Biochemist: The starting design is an antibody Fv against aq_532, an uncharacterized protein from Aquifex aeolicus.

Target: SDYLLRAESLFSQLKDANAKEETPYLYGKVKGYYEAIKLYAVEYKEDRIKTLFTLMSKNTKKAVRGAYTEREPLTELITFEPRVYFEEYCDGIMDECFYEKHYEKEKFIELVDYFSLKRRVEFLRNHEGKYCAPFDFGMAEALFNAVSLELMQEKPDEKVLIALREKLEPILVMAEEKLRYAMKKELPCYRNRLSEHIGYWKP

Starting design: VH: QVTLKESGPTLVKPTQTLTLTCTFSGFSLSTRGMGVAWIRQPPGKALEWLAHIYWDDDKYYYPALTNRLTITKDTSKNQVVLTMTNMDPVDTATYYCAHTEWSDYFPFDYWGQGTLVTVSS VL: EIVLTQSPDFQSVTPKEKVTITCRASQSISSYIHWYQQKPDQYPKLLIKYASQSFSGVPSRFSGSGSGTDFTLTINSLEAEDAATYYCHQYYSWPYTFGQGTKVEIK

Folding the sequences together gives this model.
Amino acid sequence: SDYLLRAESLFSQLKDANAKEETPYLYGKVKGYYEAIKLYAVEYKEDRIKTLFTLMSKNTKKAVRGAYTEREPLTELITFEPRVYFEEYCDGIMDECFYEKHYEKEKFIELVDYFSLKRRVEFLRNHEGKYCAPFDFGMAEALFNAVSLELMQEKPDEKVLIALREKLEPILVMAEEKLRYAMKKELPCYRNRLSEHIGYWKP
Amino acid sequence: QVTLKESGPTLVKPTQTLTLTCTFSGFSLSTRGMGVAWIRQPPGKALEWLAHIYWDDDKYYYPALTNRLTITKDTSKNQVVLTMTNMDPVDTATYYCAHTEWSDYFPFDYWGQGTLVTVSS
Amino acid sequence: EIVLTQSPDFQSVTPKEKVTITCRASQSISSYIHWYQQKPDQYPKLLIKYASQSFSGVPSRFSGSGSGTDFTLTINSLEAEDAATYYCHQYYSWPYTFGQGTKVEIK
């Protein structure tokens, strides 16, 4: 589709700016959105593609600018917050009521193990994933955002959710392994983070 | 549903080796991210972390006790074993095992009831 | 190793009043701190993860805040069942250490 060609052009701009080396987190994030767009193009879901392209373009601009300024901010994390409701069962004889907790779109939440994915991505985000595993974390974050956006749809597509989860899992695992290694070895990306406040420390 | 329980001797003589077993249910050490830790608490004193082990057999020990501690697991039995050599009266404490998970901020979220180990002649 | 110093060591508080417990680290630990509650003769229970994230089932009256070296656990309105010793625990650097504890009693 037209968006797929435009997405390829955006990714080419990142390569020209040497973003993989200069802004690896944002490079990974743009690549994650690009991979999600390709999945949606196979399924002919143009409305989802438009949303993801907007996010990809926004992050591409930040990556290109970041390569010149040596700054790489964290960007959007999109989480699906399902409505919780309770199903009430009352025993008229005993005059007692019992409650069973339910989530909207529970089937789809379970299909991708969403709460586990959310917890794992948030852990990386809060524990120096950007510094210790920038590419893998950025890519995982973008693919996770695509999962969240799909769960926000009125009728989530199970086929797409499965495909997104399958692409997300190995990248998420790699990011987690890199972070565990960095923490165990007390690498500069993890141990020396606060020294960055004094202006120019590099690992 | 996550439960852990410590077992082993309650009285140990100085210089002896303590062996404690943590038996758990509600999770498996075959599952990525899962771990079990040992923490002790001398009577009336603060908590002290001792060791932990993860699903991939990665092990961590309190540095001052590295020469005295060994942690192992038996995934098929849902057990983790801590051994501590050359026990001394200062090691008298309640010993806890606890569940932890790599990607959940490393908390000790579920604990066993603890077992008091007294070291005396 | 990183030393966590809690303050106060002890406080006796009237029910429904606010309890504030502080934890100071000997060096910056970012937000890598947990809070535990240990009631008399019981095992510890997790309250707060990552400085401010409540663990499942923890009453909303418990909250955590802080970053760097200074952290706070707050109980907005003390209940009788909150009488306990509270511990902070850092996981920024090996070895992972606990604070000395703060005992809270009902006045």

How does it sit on the target?

Structural biologist: The prediction finds no reliable placement for it. Every structure and outcome here reflects a computed view of the interface, not a laboratory measurement. Binder residues are marked VH or VL and numbered sequentially along each chain.

Biochemist: What does VH H52R/T66K do?

Structural biologist: VH H52 is in CDR-H2 and T66 in the framework, with no contacts that can be assigned. The predicted effect is neutral, and the mutant remains unplaced.

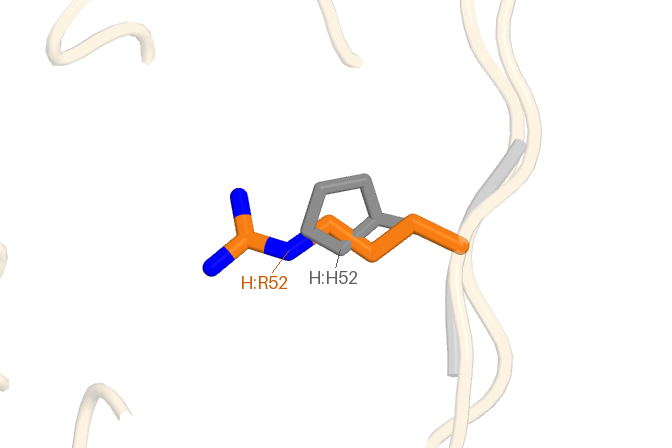
VH H52R, with the old binder overlaid on the new pose, the old side chain gray and the new orange; target residues, blue in close-ups, are too distant to appear. Throughout, dashed lines are the polar contacts of just the one model drawn; the text counts only contacts that most of the models share.

Biochemist: And VH K59E with VL S93T?

Structural biologist: These lie in CDR-H2 and CDR-L3, again without known partners. Predicted binding stays just as poor, with no settled pose.

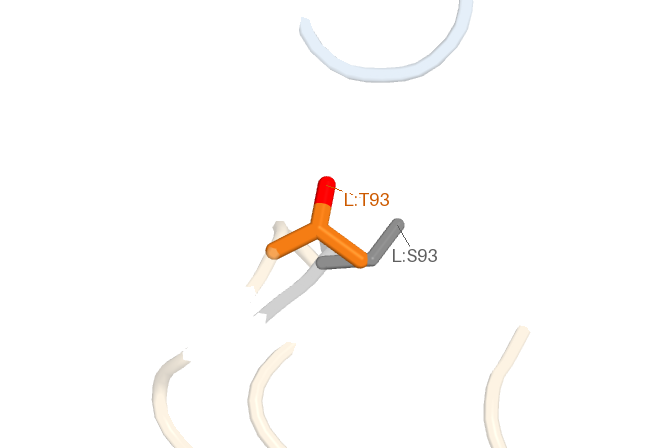
VL S93T, with the old binder overlaid on the new pose and no target residue nearby.

Biochemist: What about VH Y54E/D56Y/Y60W with VL Y96V?

Structural biologist: This reshuffles aromatics and charges in CDR-H2 and trims a CDR-L3 side chain, all with undefined contacts. Expected affinity is unchanged, and the placement is still uncertain.

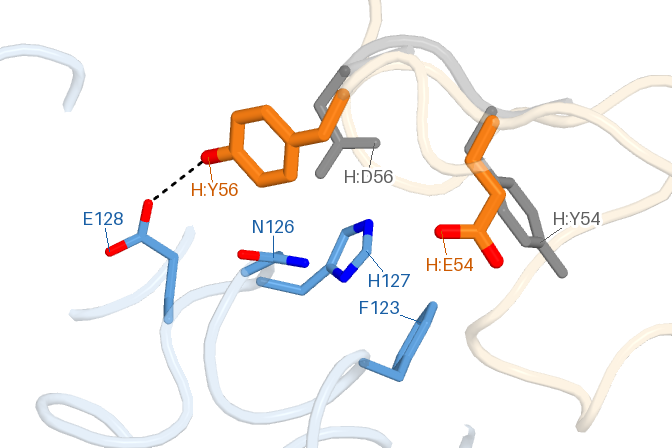
VH Y54E/D56Y near target F123, N126, H127 and E128, with the old binder overlaid on the new pose.

Biochemist: How does VH T100I fare?

Structural biologist: VH T100, in CDR-H3, has no assignable partner either. Making it hydrophobic leaves predicted binding equally poor, so the starting design remains the parent sequence.

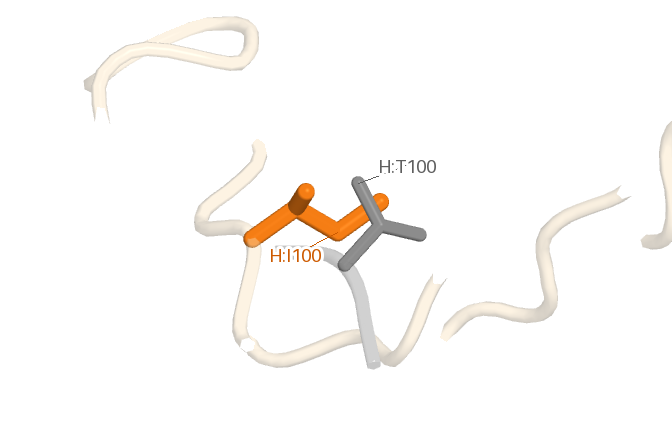
VH T100I, with no target residue close enough to draw.

Biochemist: And VH H52L/T66K with VL S31R/H89Q?

Structural biologist: The VL positions are in CDR-L1 and CDR-L3, and none of the old residues has defined contacts. The predicted effect is strongly positive, and this becomes the parent sequence. The Fv now has a defined pose, yet none of the new residues touches the target consistently. They may act through loop shape or domain packing, but this mutant cannot tell us which matters.

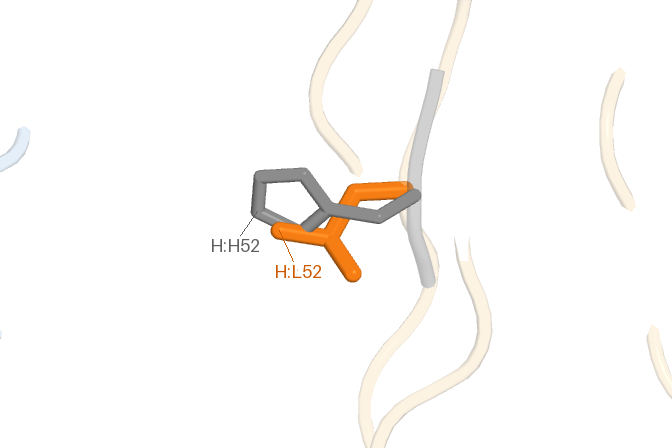
VH H52L, with no target residue within drawing range.

Biochemist: What happens with VH W102F/S103N?

Structural biologist: In CDR-H3, W102 rests against target F123, E176, L179 and R180, and VH S103 against target R120. Expected affinity is about the same, so the parent sequence stays. VH F102 loses target L179, while VH N103 hydrogen-bonds to target R119 and E176. VL S93 loses its bond to target R191, so gains and losses may cancel.

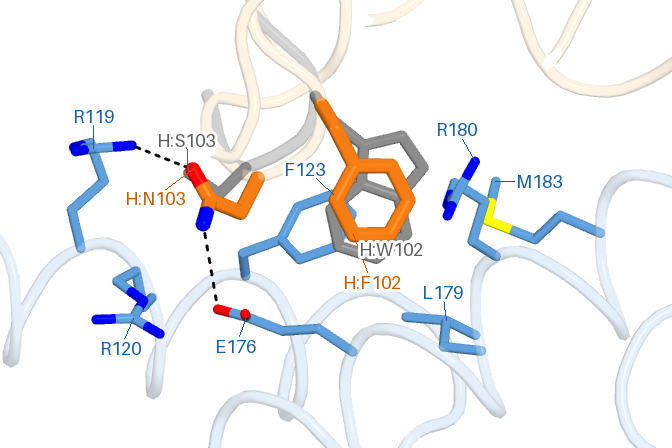
VH W102F/S103N among target R119, R120, F123, E176, L179 and R180.

Biochemist: And VH D104Y?

Structural biologist: This CDR-H3 aspartate lies against target R119. The predicted effect is roughly neutral, and the mutation is dropped. Tyrosine leans on the same arginine, suggesting that this contact does not require a negative charge.

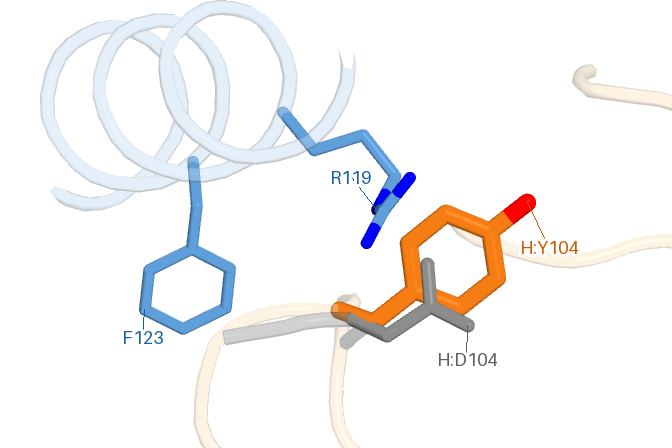
VH D104Y beside target R119 and F123.

Biochemist: What about VH E101Y/S103N?

Structural biologist: VH E101, also in CDR-H3, forms a salt bridge with target R119, while VH S103 touches target R120. Predicted binding hardly moves, and neither mutation is kept. The tyrosine packs against and hydrogen-bonds to target R119, and the asparagine again bonds to target R119 and E176, perhaps making up for the lost bridge.

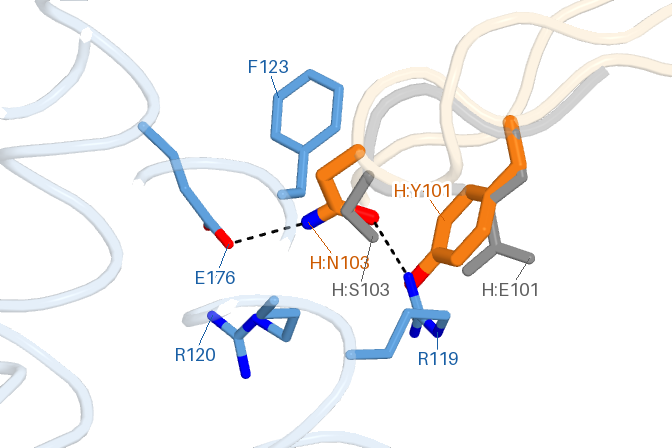
VH E101Y/S103N with target R119, R120, F123 and E176.

Biochemist: How does VH W102F/S103N with VL S30R fare?

Structural biologist: The VH pair starts out against target R120, F123, E176, L179 and R180, while VL S30, in CDR-L1, has no stable contact. The mutant is predicted to boost binding and becomes the parent sequence. VH N103 hydrogen-bonds to target E176. VL R30 forms a salt bridge with target E128, bonds to the backbone of target Y190, and lies against target R193 despite their like charges. The VH pair alone is neutral, so the gain points to VL S30R, probably because arginine reaches partners that serine cannot.

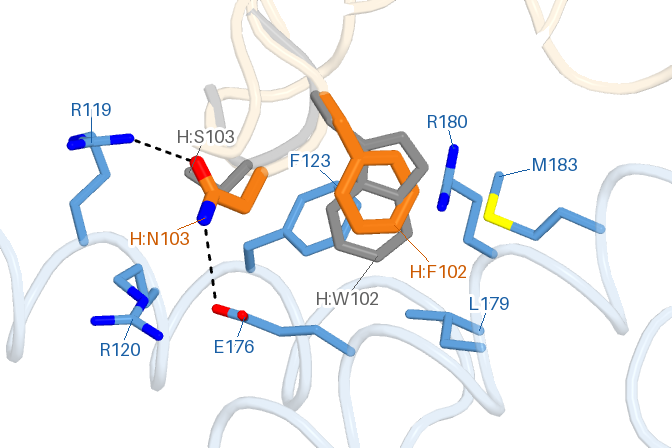
VH W102F/S103N facing target R119, R120, F123, E176, L179 and R180.

Biochemist: And VH R32K/N103I with VL R30K/Y32R?

Structural biologist: VH R32, in CDR-H1, bridges to target E176 and E177, and VH N103 bonds to target E176. VL R30 has the contacts just described, while VL Y32 packs against target H127 and Y190 and bonds to target E128. The mutant is expected to reduce affinity sharply and is discarded. VH K32 loses target E177, VH I103 lacks the hydrogen bond, and VL K30 keeps only its salt bridge. VL R32 gains a bridge to target E128 but loses target Y190. Keeping the positive charges seems insufficient, though no single mutation can be blamed.

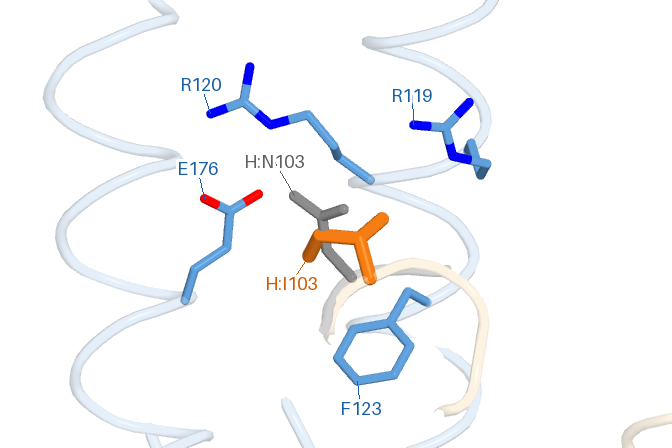
VH N103I with target R119, R120, F123 and E176.

Biochemist: What about VH R32N/N103W with VL Y32E/S93R?

Structural biologist: The first three positions start with those same contacts, and VL S93 hydrogen-bonds to target E186 and R191. The predicted effect is strongly negative, so the parent sequence stands. VH N32 loses the salt bridges, VH W103 lacks the bond to target E176, and neighbouring VH F102 leaves target F123 and E176. VL E32 no longer bonds to target E128, and VL R93 brings positive charge beside target R191. Poorer charge matching and extra bulk may both contribute.

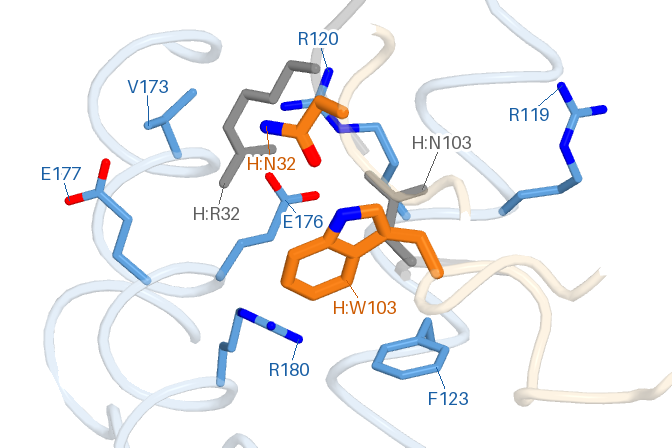
VH R32N/N103W near target R120, F123, V173, E176 and E177.

Biochemist: What does VH G33S/L52H/K66T/F102W with VL R31S do?

Structural biologist: VH G33S is new, in CDR-H1, and the rest restore starting residues. Only VH F102 has steady contacts, with target F123, E176 and R180. The mutant is expected to enhance affinity and becomes the parent sequence. VH W102 keeps those partners, and the other changed residues still have none. Elsewhere, the VH K59 backbone bonds to target K184 and VL W94 settles against target E186. A subtle repositioning is plausible, but the contacts do not identify the cause.

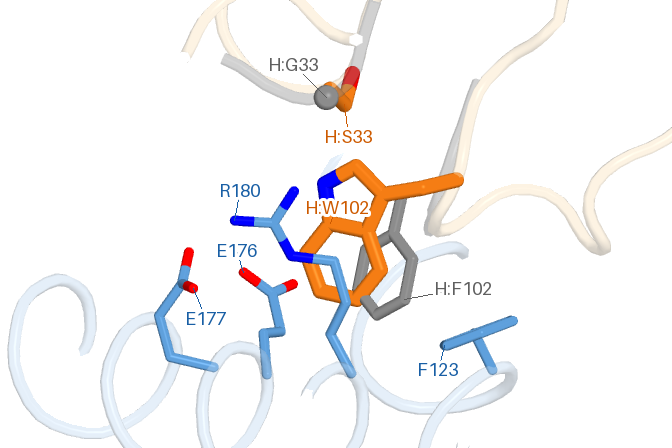
VH G33S/F102W with target F123, E176, E177 and R180.

Biochemist: And VH W102F/F106W?

Structural biologist: VH W102 touches target F123, E176 and R180, while VH F106, in the same loop, touches target F123 and M183. Predicted binding is essentially unchanged, so the parent sequence stays. VH F102 loses target F123 and VH W106 keeps both partners, suggesting some tolerance for ring size.

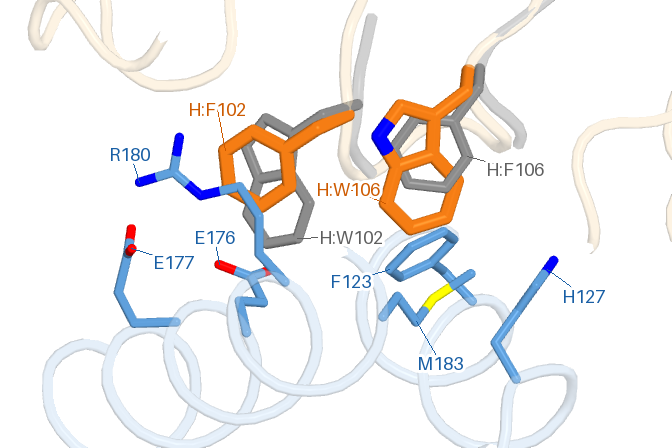
VH W102F/F106W among target F123, H127, E176, R180 and M183.

Biochemist: How about VH W102F with VL W94R/Y96W?

Structural biologist: VH W102 sits as before. In CDR-L3, W94 packs against target K184 and E186 and makes backbone-mediated hydrogen bonds with them, while VL Y96 has no lasting contact. The mutant is predicted to diminish binding and is not kept. VL R94 retains the bonds but loses the packing against target E186, VL W96 finds no steady partner, and VH F102 again loses target F123. Reduced aromatic packing may be responsible, though an indirect effect of VL Y96W is also possible.

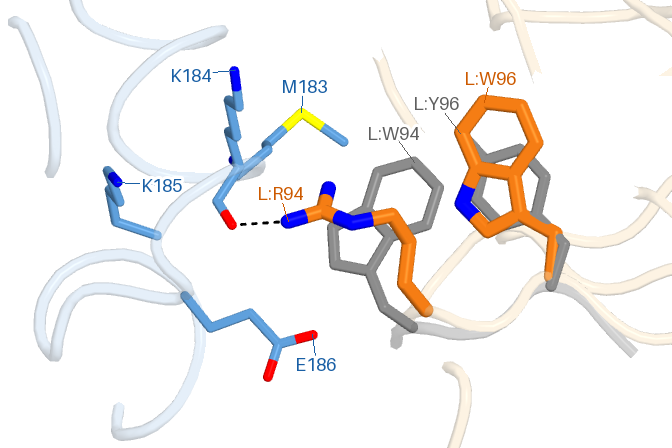
VL W94R/Y96W near target M183, K184, K185 and E186.

Biochemist: Which design is best overall?

Structural biologist: The one carrying VH G33S/S103N and VL S30R/H89Q. It has a confidently modelled interface and is predicted to bind far better than the start. Of the mutations that first give a defined pose, only VL H89Q remains, which suggests a role without proving one.

Best design: VH: QVTLKESGPTLVKPTQTLTLTCTFSGFSLSTRSMGVAWIRQPPGKALEWLAHIYWDDDKYYYPALTNRLTITKDTSKNQVVLTMTNMDPVDTATYYCAHTEWNDYFPFDYWGQGTLVTVSS VL: EIVLTQSPDFQSVTPKEKVTITCRASQSIRSYIHWYQQKPDQYPKLLIKYASQSFSGVPSRFSGSGSGTDFTLTINSLEAEDAATYYCQQYYSWPYTFGQGTKVEIK

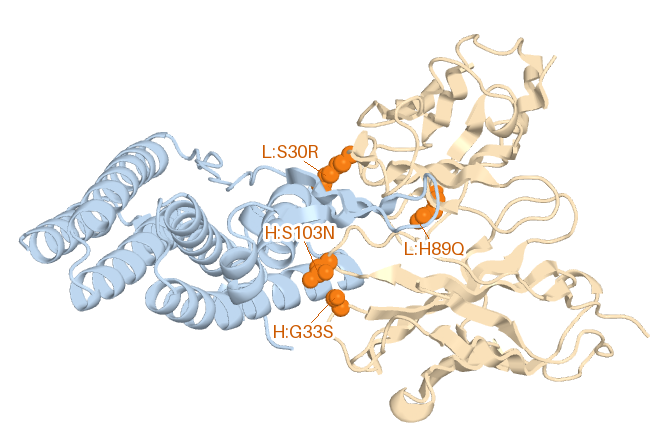
The whole final complex, with the target pale blue, the binder pale orange and side chains that differ from the start as orange spheres.

Biochemist: So what does this target want from a binder?

Structural biologist: The predictions favor aromatic packing combined with matched charges on a largely helical site. Rings at VH 102, 105 and 106 cover target F123 and its surroundings, VL Y32, Y50 and Y91 gather around target H127, and VL W94 lies against target K184 and E186.

They favor arginine at VH 32 for target E176 and E177, and at VL 30 for target E128. Acidic VH D56 and D58 meet the basic patch of target R180 and K184, while VH E101 meets target R119, where tyrosine also seems tolerated. Small polar residues at VH 103 and VL 93 bond to target E176 and E186, respectively.

They disfavor combinations that replace those arginines, put bulky hydrophobic residues at VH 103, or swap VL Y32 or W94 for charged residues, although each warning comes from several mutations made together.